# Fitting a nanobody to a Pseudomonas tail fiber assembly protein

How do you cover a protein surface where oily and polar groups sit side by side? Burying a hydrophobic ring is usually favorable, but burying a polar group strips away its water, and the binder must offer something in return. This site on a tail fiber assembly protein from Pseudomonas poses that problem, with phenylalanines and aliphatic side chains set among charged and hydrogen-bonding neighbors.

The target sequence: MPYYIADIRGFDHSETPPAGSVFVSDEDFQALFREVASRPGASIVPNRQGYPVLRDAPEPTTEELATAARVRRDDLLAKAALRIAPLQDAVDIDLASETEVQALKAWKTYRIDLNRIELQGGFPASIEWPQPPAVIET

The starting nanobody (VHH): QVQLQESGGGLVQAGGSLRLSCVASGRILSDTYLVWFRQAPGKERKFVAAINGSYKMYAESVKGRFTISRDNAKNTVHLQMNSLKPEDTAVYYCHSLNFPLGLQYWGKGTQVTVSS

Here is the predicted structure of the unmutated complex.
Amino acid sequence: MPYYIADIRGFDHSETPPAGSVFVSDEDFQALFREVASRPGASIVPNRQGYPVLRDAPEPTTEELATAARVRRDDLLAKAALRIAPLQDAVDIDLASETEVQALKAWKTYRIDLNRIELQGGFPASIEWPQPPAVIET
Amino acid sequence: QVQLQESGGGLVQAGGSLRLSCVASGRILSDTYLVWFRQAPGKERKFVAAINGSYKMYAESVKGRFTISRDNAKNTVHLQMNSLKPEDTAVYYCHSLNFPLGLQYWGKGTQVTVSS
């Protein structure tokens, strides 16, 4: 059964109501789901009573944009860390090739730029996302 | 990031059956729905079925004929399509949707053609 949890802006389908949840009929949940899945500009937000309501806003708030940007940044930081770790290991034990040293520098620069997106004058409405270095595949 | 790959499409006679599969790779965020959409030529993309845990939802046009299921060990979602009709002819897309952030990922699609 769909329950809406306003504090996390999410649904739970358990048999018993989660703490702080409100019940949403299957019909209402399916309508909200289809709108969100089909139209990226539509969103679901809690009203004062904690019920999910559709907001058909053309632009998200500054706070919502900042939250989304931080989620994306953290995902990109995690991916960069996976690329950096073996390169850093190779440098640390004197086994790095010249190509690996250059790749390490490029990935670290990318990670620094990601960490500074909040310093951009356009943040969060207009962000110049750093581009990841090219991945060398063998 | 989630990568989705569909398989199992093909040509089948009306009344026949097909089983679609979608393998999800990468990190799936909490409260994520795995979804099948379909798109007939020149038409809008339409919802078919969704699954999240034990929760399942179906479009009215496929209820009783299609069954969505998930194999958590293989991170795979399936769509069993029975009693196929020519109207079911479409490209079927695997999709993931995360609430509340609206992160969405799409597969490349698999063609299903139902002949009379």

Residues are numbered sequentially along each chain, not by an antibody convention, and CDR1, CDR2 and CDR3 are the nanobody's variable loops. At each step a script makes changes to the incumbent, the best design so far. All structures and effects on binding here are computed predictions, and none is measured.

## CDR2 and position 100 of CDR3

What happens if the binder takes Y55R in CDR2 together with P100N in CDR3? Predicted affinity decreases, and the starting design stays. Y55 lies against the target's H13 and F29, and P100 against its R9. The variant cannot be placed reliably, so its contacts are unknown. Trading an aromatic ring for a charge could be costly, as could loosening a loop by removing proline, but this step cannot separate them.

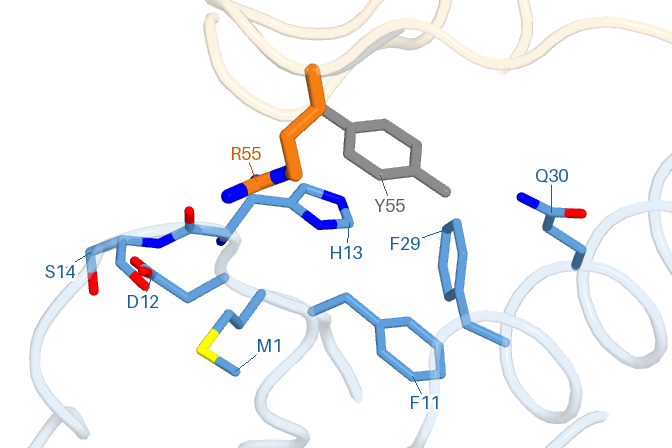
Y55R is overlaid on the earlier pose, with the old side chain gray, the new one orange, and target residues including H13, F29 and Q30 blue. The close-ups each come from a single predicted structure, whose polar contacts are dashed; the text goes by what most predictions agree on, which may be fewer bonds.

What about Y55D alone? It is disfavored by the calculation and is dropped. No dependable pose emerges here either. Aspartate is short and charged, so it probably cannot replace the broad surface that tyrosine presents to the target's H13 and F29.

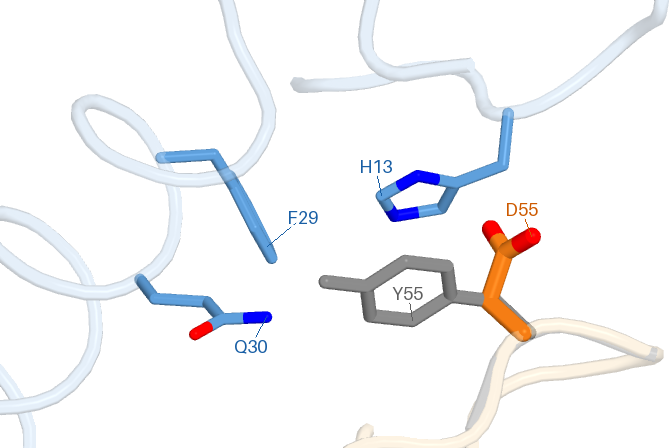
Y55D is laid onto the earlier pose beside target H13, F29 and Q30.

How does N52D, also in CDR2, fare? It brings a predicted gain and becomes the incumbent. Both asparagine and aspartate only graze the target's H13, but the pose shifts: binder F99 now reaches target F29, and binder Q104 forms a hydrogen bond to the backbone of target V36. The benefit may come from this reseating, since the new charge gains no partner of its own.

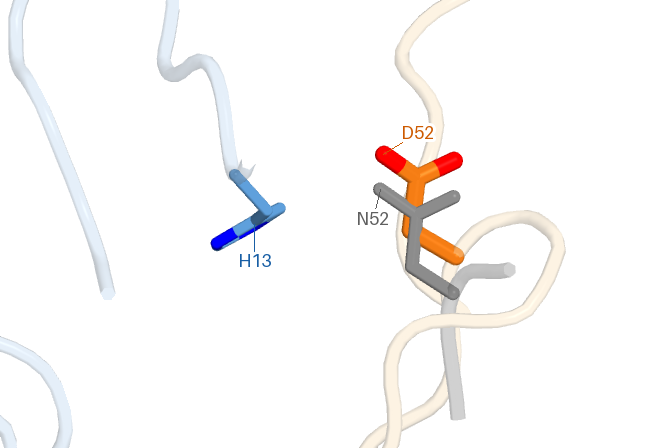
N52D is shown with target H13.

Suppose we combine M57L in CDR2 with P100S in CDR3? Predicted affinity increases, and both changes are carried forward. Leucine keeps methionine's contacts with F29, Q30 and F33 on the target's helical face and adds D26. In the shifted pose P100 rests on target G10, whereas serine meets R9. Binder Y55 also picks up target P2. A branched, less flexible leucine may suit the helix, but neither change can be credited alone.

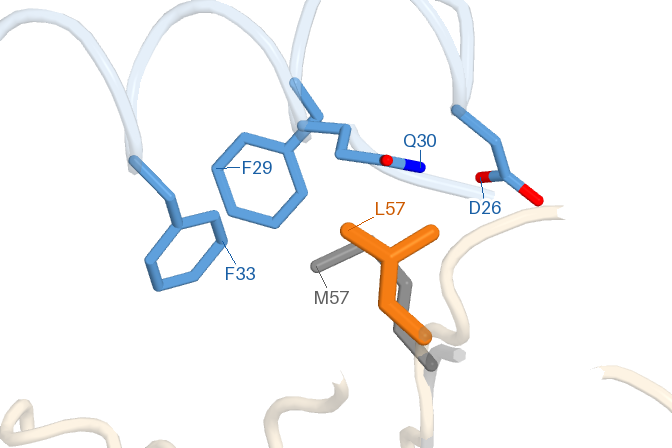
M57L is shown with target D26, F29, Q30 and F33.

## The tyrosines of CDR1 and CDR2

What does Y55D do in this new setting? The predicted loss is large, and the incumbent stands. By now Y55 touches the target's P2, H13 and F29 and forms a hydrogen bond to D26. The variant has no trustworthy pose, but we can infer a difficulty: aspartate removes the ring and could put a negative charge near the already negative D26.

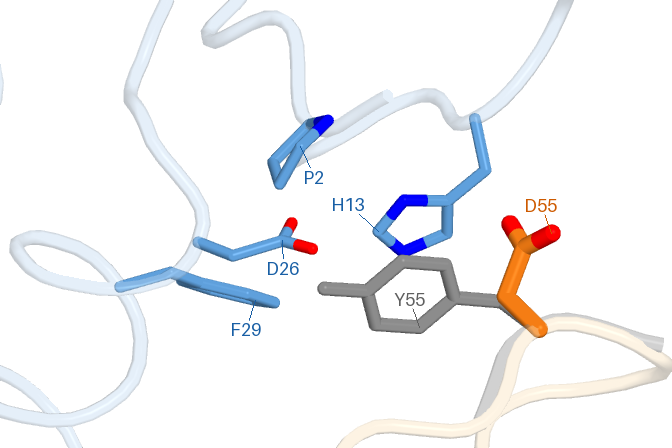
Y55D is overlaid on the earlier pose among target P2, H13, D26 and F29.

And Y33R, in CDR1? This variant is expected to be a much weaker binder and is set aside. Y33 forms a hydrogen bond to the target's H13 while nestling against H13, F29 and F33. With arginine, the binding geometry becomes uncertain. Arginine can donate hydrogen bonds, but its charge is probably hard to accommodate beside phenylalanine rings here.

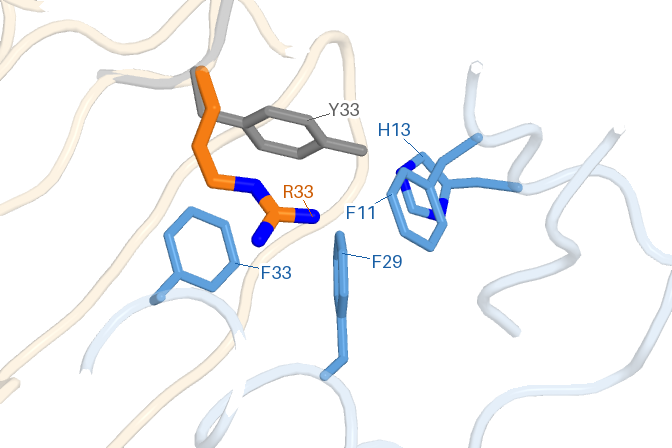
Y33R is laid onto the earlier pose near target F11, H13, F29 and F33.

How does the uncharged Y33L compare? It too is strongly disfavored by the calculation, so tyrosine stays. Again the complex cannot be modelled with confidence. Leucine is hydrophobic, but it has neither a flat ring for the target's F29 and F33 nor a hydroxyl for H13. Together, the two substitutions suggest that this position needs more than polarity or oiliness alone.

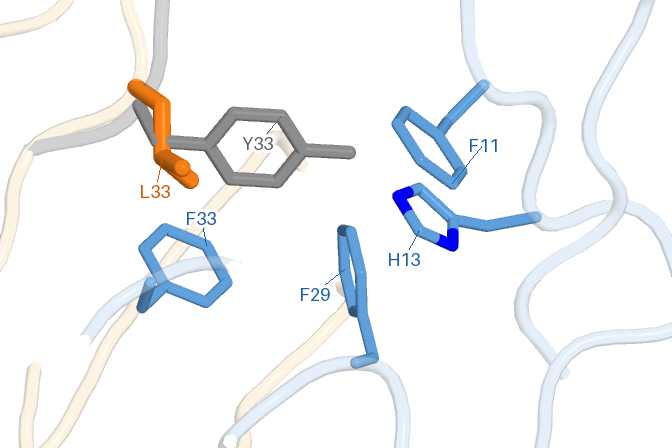
Y33L is laid onto the earlier pose near target F11, H13, F29 and F33.

What would you expect from Y55N, back in CDR2? Predicted affinity falls sharply, and the change is discarded. No reliable pose shows what replaces tyrosine's contacts with the target's P2, H13, D26 and F29. Because asparagine is neutral, charge repulsion cannot explain every loss at this position. The likelier common cause is the missing tyrosine ring and the reach it provides.

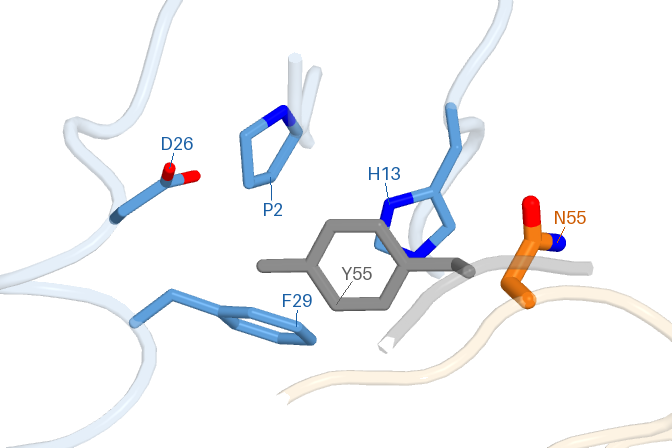
Y55N is shown with target P2, H13, D26 and F29.

## Position 57 and the CDR3 loop

What follows from L57R in CDR2? Predicted affinity is essentially unchanged, and the incumbent keeps its leucine. L57 lies along the target's D26, F29, Q30 and F33, while R57 forms a salt bridge with target D75 in a different pose. We are comparing different binding arrangements, so the tie does not show that arginine fits where leucine sits.

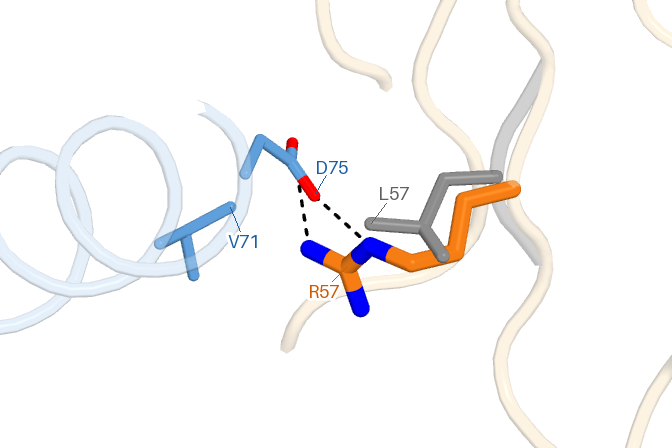
L57R is shown near target V71 and D75, with the old binder laid onto the new pose.

How about S100R and G102N together in CDR3? The pair is favored by the calculation and gives a new incumbent. Serine 100 rests on the target's R9, whereas arginine only brushes I8 and R9. Glycine 102 hardly meets the target's G41, A42 and S43, but asparagine forms a hydrogen bond to the A42 backbone and settles against S43. The binder's framework residue F37 also gains contact with target R34. An amide pairing with available backbone is a plausible source of the gain, though neither change is tested alone.

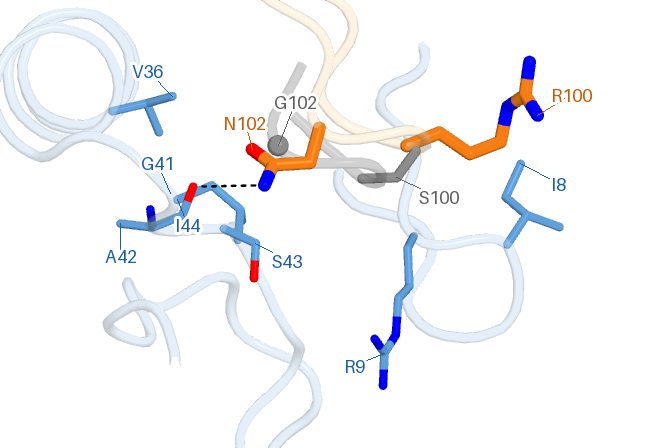
G102N and S100R are shown with target residues including I8, R9, A42 and S43.

What if F99H exchanges one ring for another in CDR3? The result is a large predicted loss, and phenylalanine is retained. F99 sits among the target's F11, F29, L32, F33 and I44, a hydrophobic cluster spanning strands and helix. The histidine variant finds no convincing placement. Its smaller, more polar ring probably makes a poor match for these nonpolar surroundings.

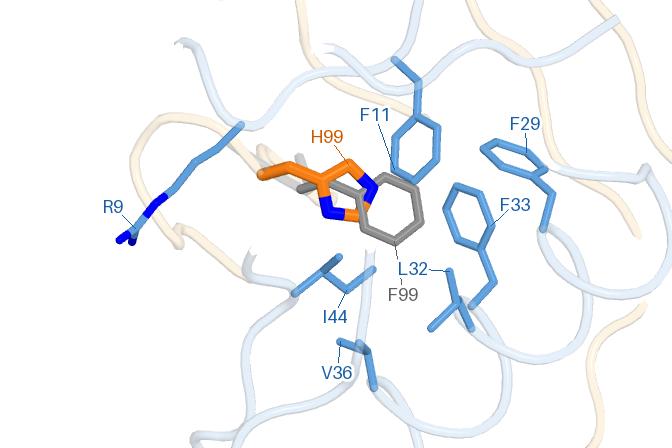
F99H is shown with target residues including F11, F29, L32, F33 and I44.

Where does F99P combined with N102S lead? Predicted affinity decreases greatly, and neither change is kept. Of the target's hydrophobic cluster, proline reaches only F11. Serine still touches target S43 but lacks the hydrogen bond to A42. Elsewhere, binder V35, F47 and A50 all lose contact with target F33, although binder Y33 gains target F11 and binder H95 gains target A37. The previous step makes the missing phenylalanine a likely contributor, but N102S may add to the cost.

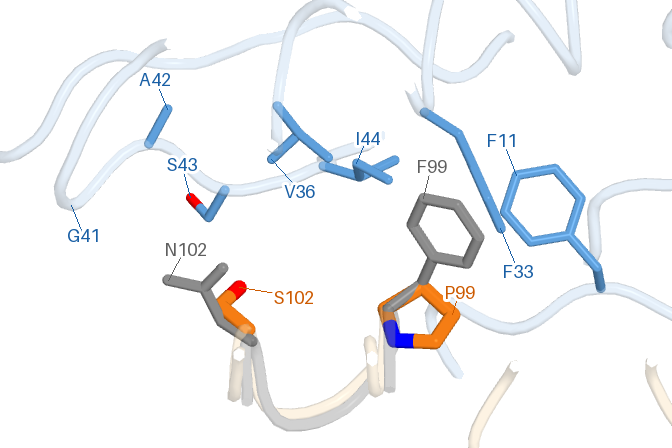
F99P and N102S are shown with target residues including F11, F33, A42, S43 and I44.

## Around the target's helical face and H13

What do Y33G in CDR1 and Y55F in CDR2 do together? The calculation strongly disfavors them, so both tyrosines remain. The variant's pose is unresolved. Glycine removes the whole side chain that meets the target's H13, F29 and F33, while phenylalanine keeps the ring at position 55 but lacks a hydroxyl for target D26. The other changes at position 33 suggest that glycine could account for the loss, which leaves the effect of Y55F alone unknown.

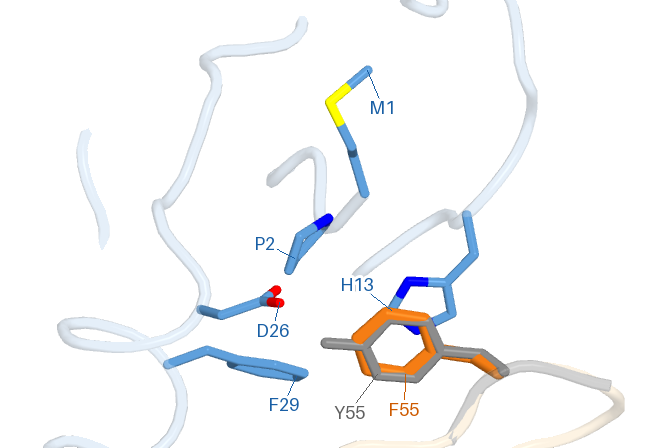
Y55F is overlaid on the earlier pose with target M1, P2, H13, D26 and F29.

How does CDR2 respond to L57N with A59L? The variant is expected to be a weaker binder, and the incumbent holds. Asparagine forms a hydrogen bond to the target's Q30 but gives up leucine's packing across D26, F29, Q30 and F33. Position 59 only skims Q30 with either side chain. The new bond may not repay the lost packing, although the paired changes leave the cause open.

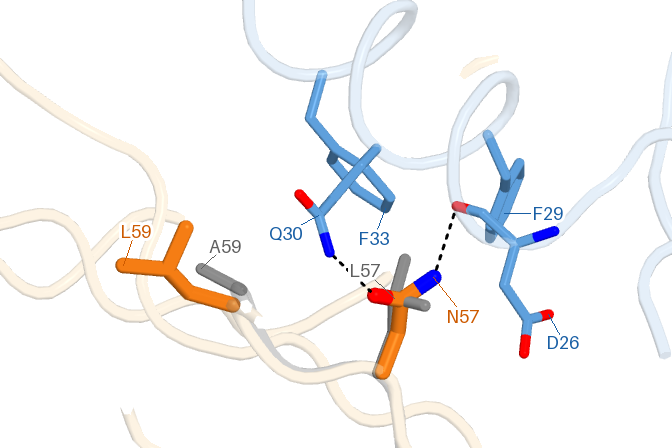
L57N and A59L are shown with target D26, F29, Q30 and F33.

What happens when D52N restores the original CDR2 residue? Predicted affinity increases, and this variant becomes the incumbent. Either residue makes only glancing contact with the target's H13, so the contacts do not explain the result. The opposite change is favored earlier, before binder positions 57, 100 and 102 are altered, which suggests that the preference may depend on the rest of the design.

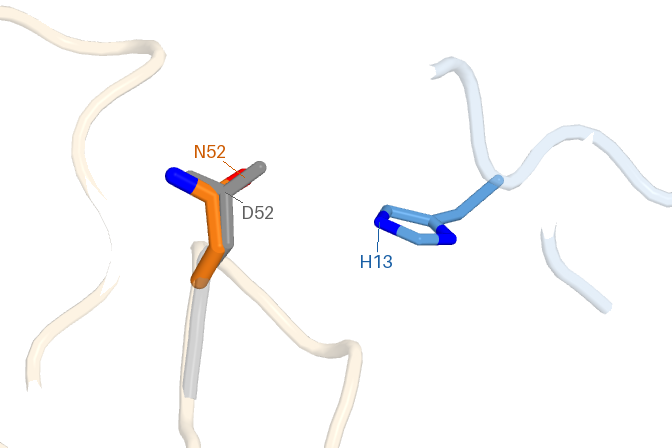
D52N is shown with target H13.

And L97D, in CDR3? It brings a large predicted loss and is not adopted. Leucine presses against the target's F33 and V36, which aspartate scarcely reaches. The hydrogen bond from the backbone of binder Y58 to target Q30 disappears, as does the one from binder Q104 to the backbone of target V36. A carboxylate is probably costly to bury against this oily patch, and it seems to unsettle other parts of the interface as well.

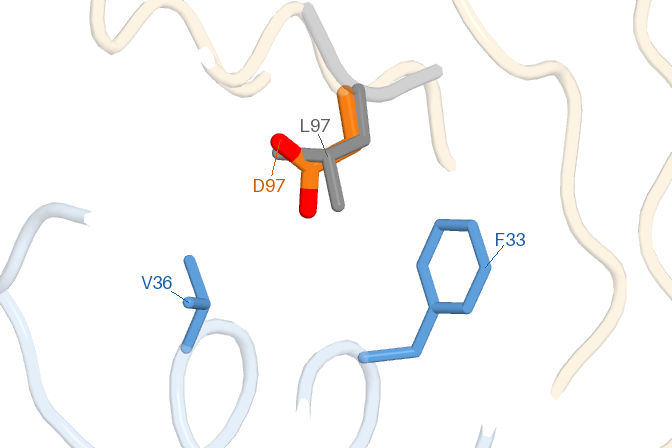
L97D is shown with target F33 and V36.

## The interface as a whole

The best design overall is the incumbent produced by D52N. It differs from the start by M57L, P100R and G102N, has a confidently modelled interface, and is expected to be a much stronger binder.

Its sequence: QVQLQESGGGLVQAGGSLRLSCVASGRILSDTYLVWFRQAPGKERKFVAAINGSYKLYAESVKGRFTISRDNAKNTVHLQMNSLKPEDTAVYYCHSLNFRLNLQYWGKGTQVTVSS

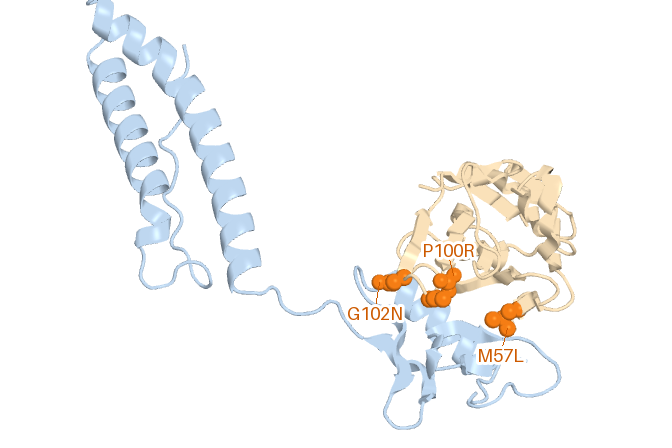
The final complex is shown with the target pale blue, the binder pale orange, and the side chains that differ from the start as orange spheres.

So what does this target want from a binder? The predictions favor hydrophobic cover over the target's F29, F33 and their neighbors. On the binder, that means phenylalanine at 99, reaching across to target F11 and I44, and leucine at 97, against target F33 and V36. Leucine at 57 appears to suit the helical face, though it arrives in a paired change and arginine ties with it in another pose. Binder V35, F37, F47, A50 and W106 complete the modelled cover but are never varied.

Where oily and polar groups meet, the predictions favor tyrosines at binder positions 33 and 55, which combine ring packing with hydrogen bonds to target H13 and D26, respectively. The favored design also uses the amides of N102 and Q104 to engage the target's backbone, although their separate contributions are untested. Binder positions 52 and 100 make little contact in this design and support no firm rule.

The calculations argue against putting charged or small polar side chains in place of the binder's Y55, arginine or leucine in place of Y33, histidine or probably proline in place of F99, and a negative charge in place of L97. They favor keeping this aromatic and aliphatic center intact and placing polar groups where the target offers a hydrogen-bond partner.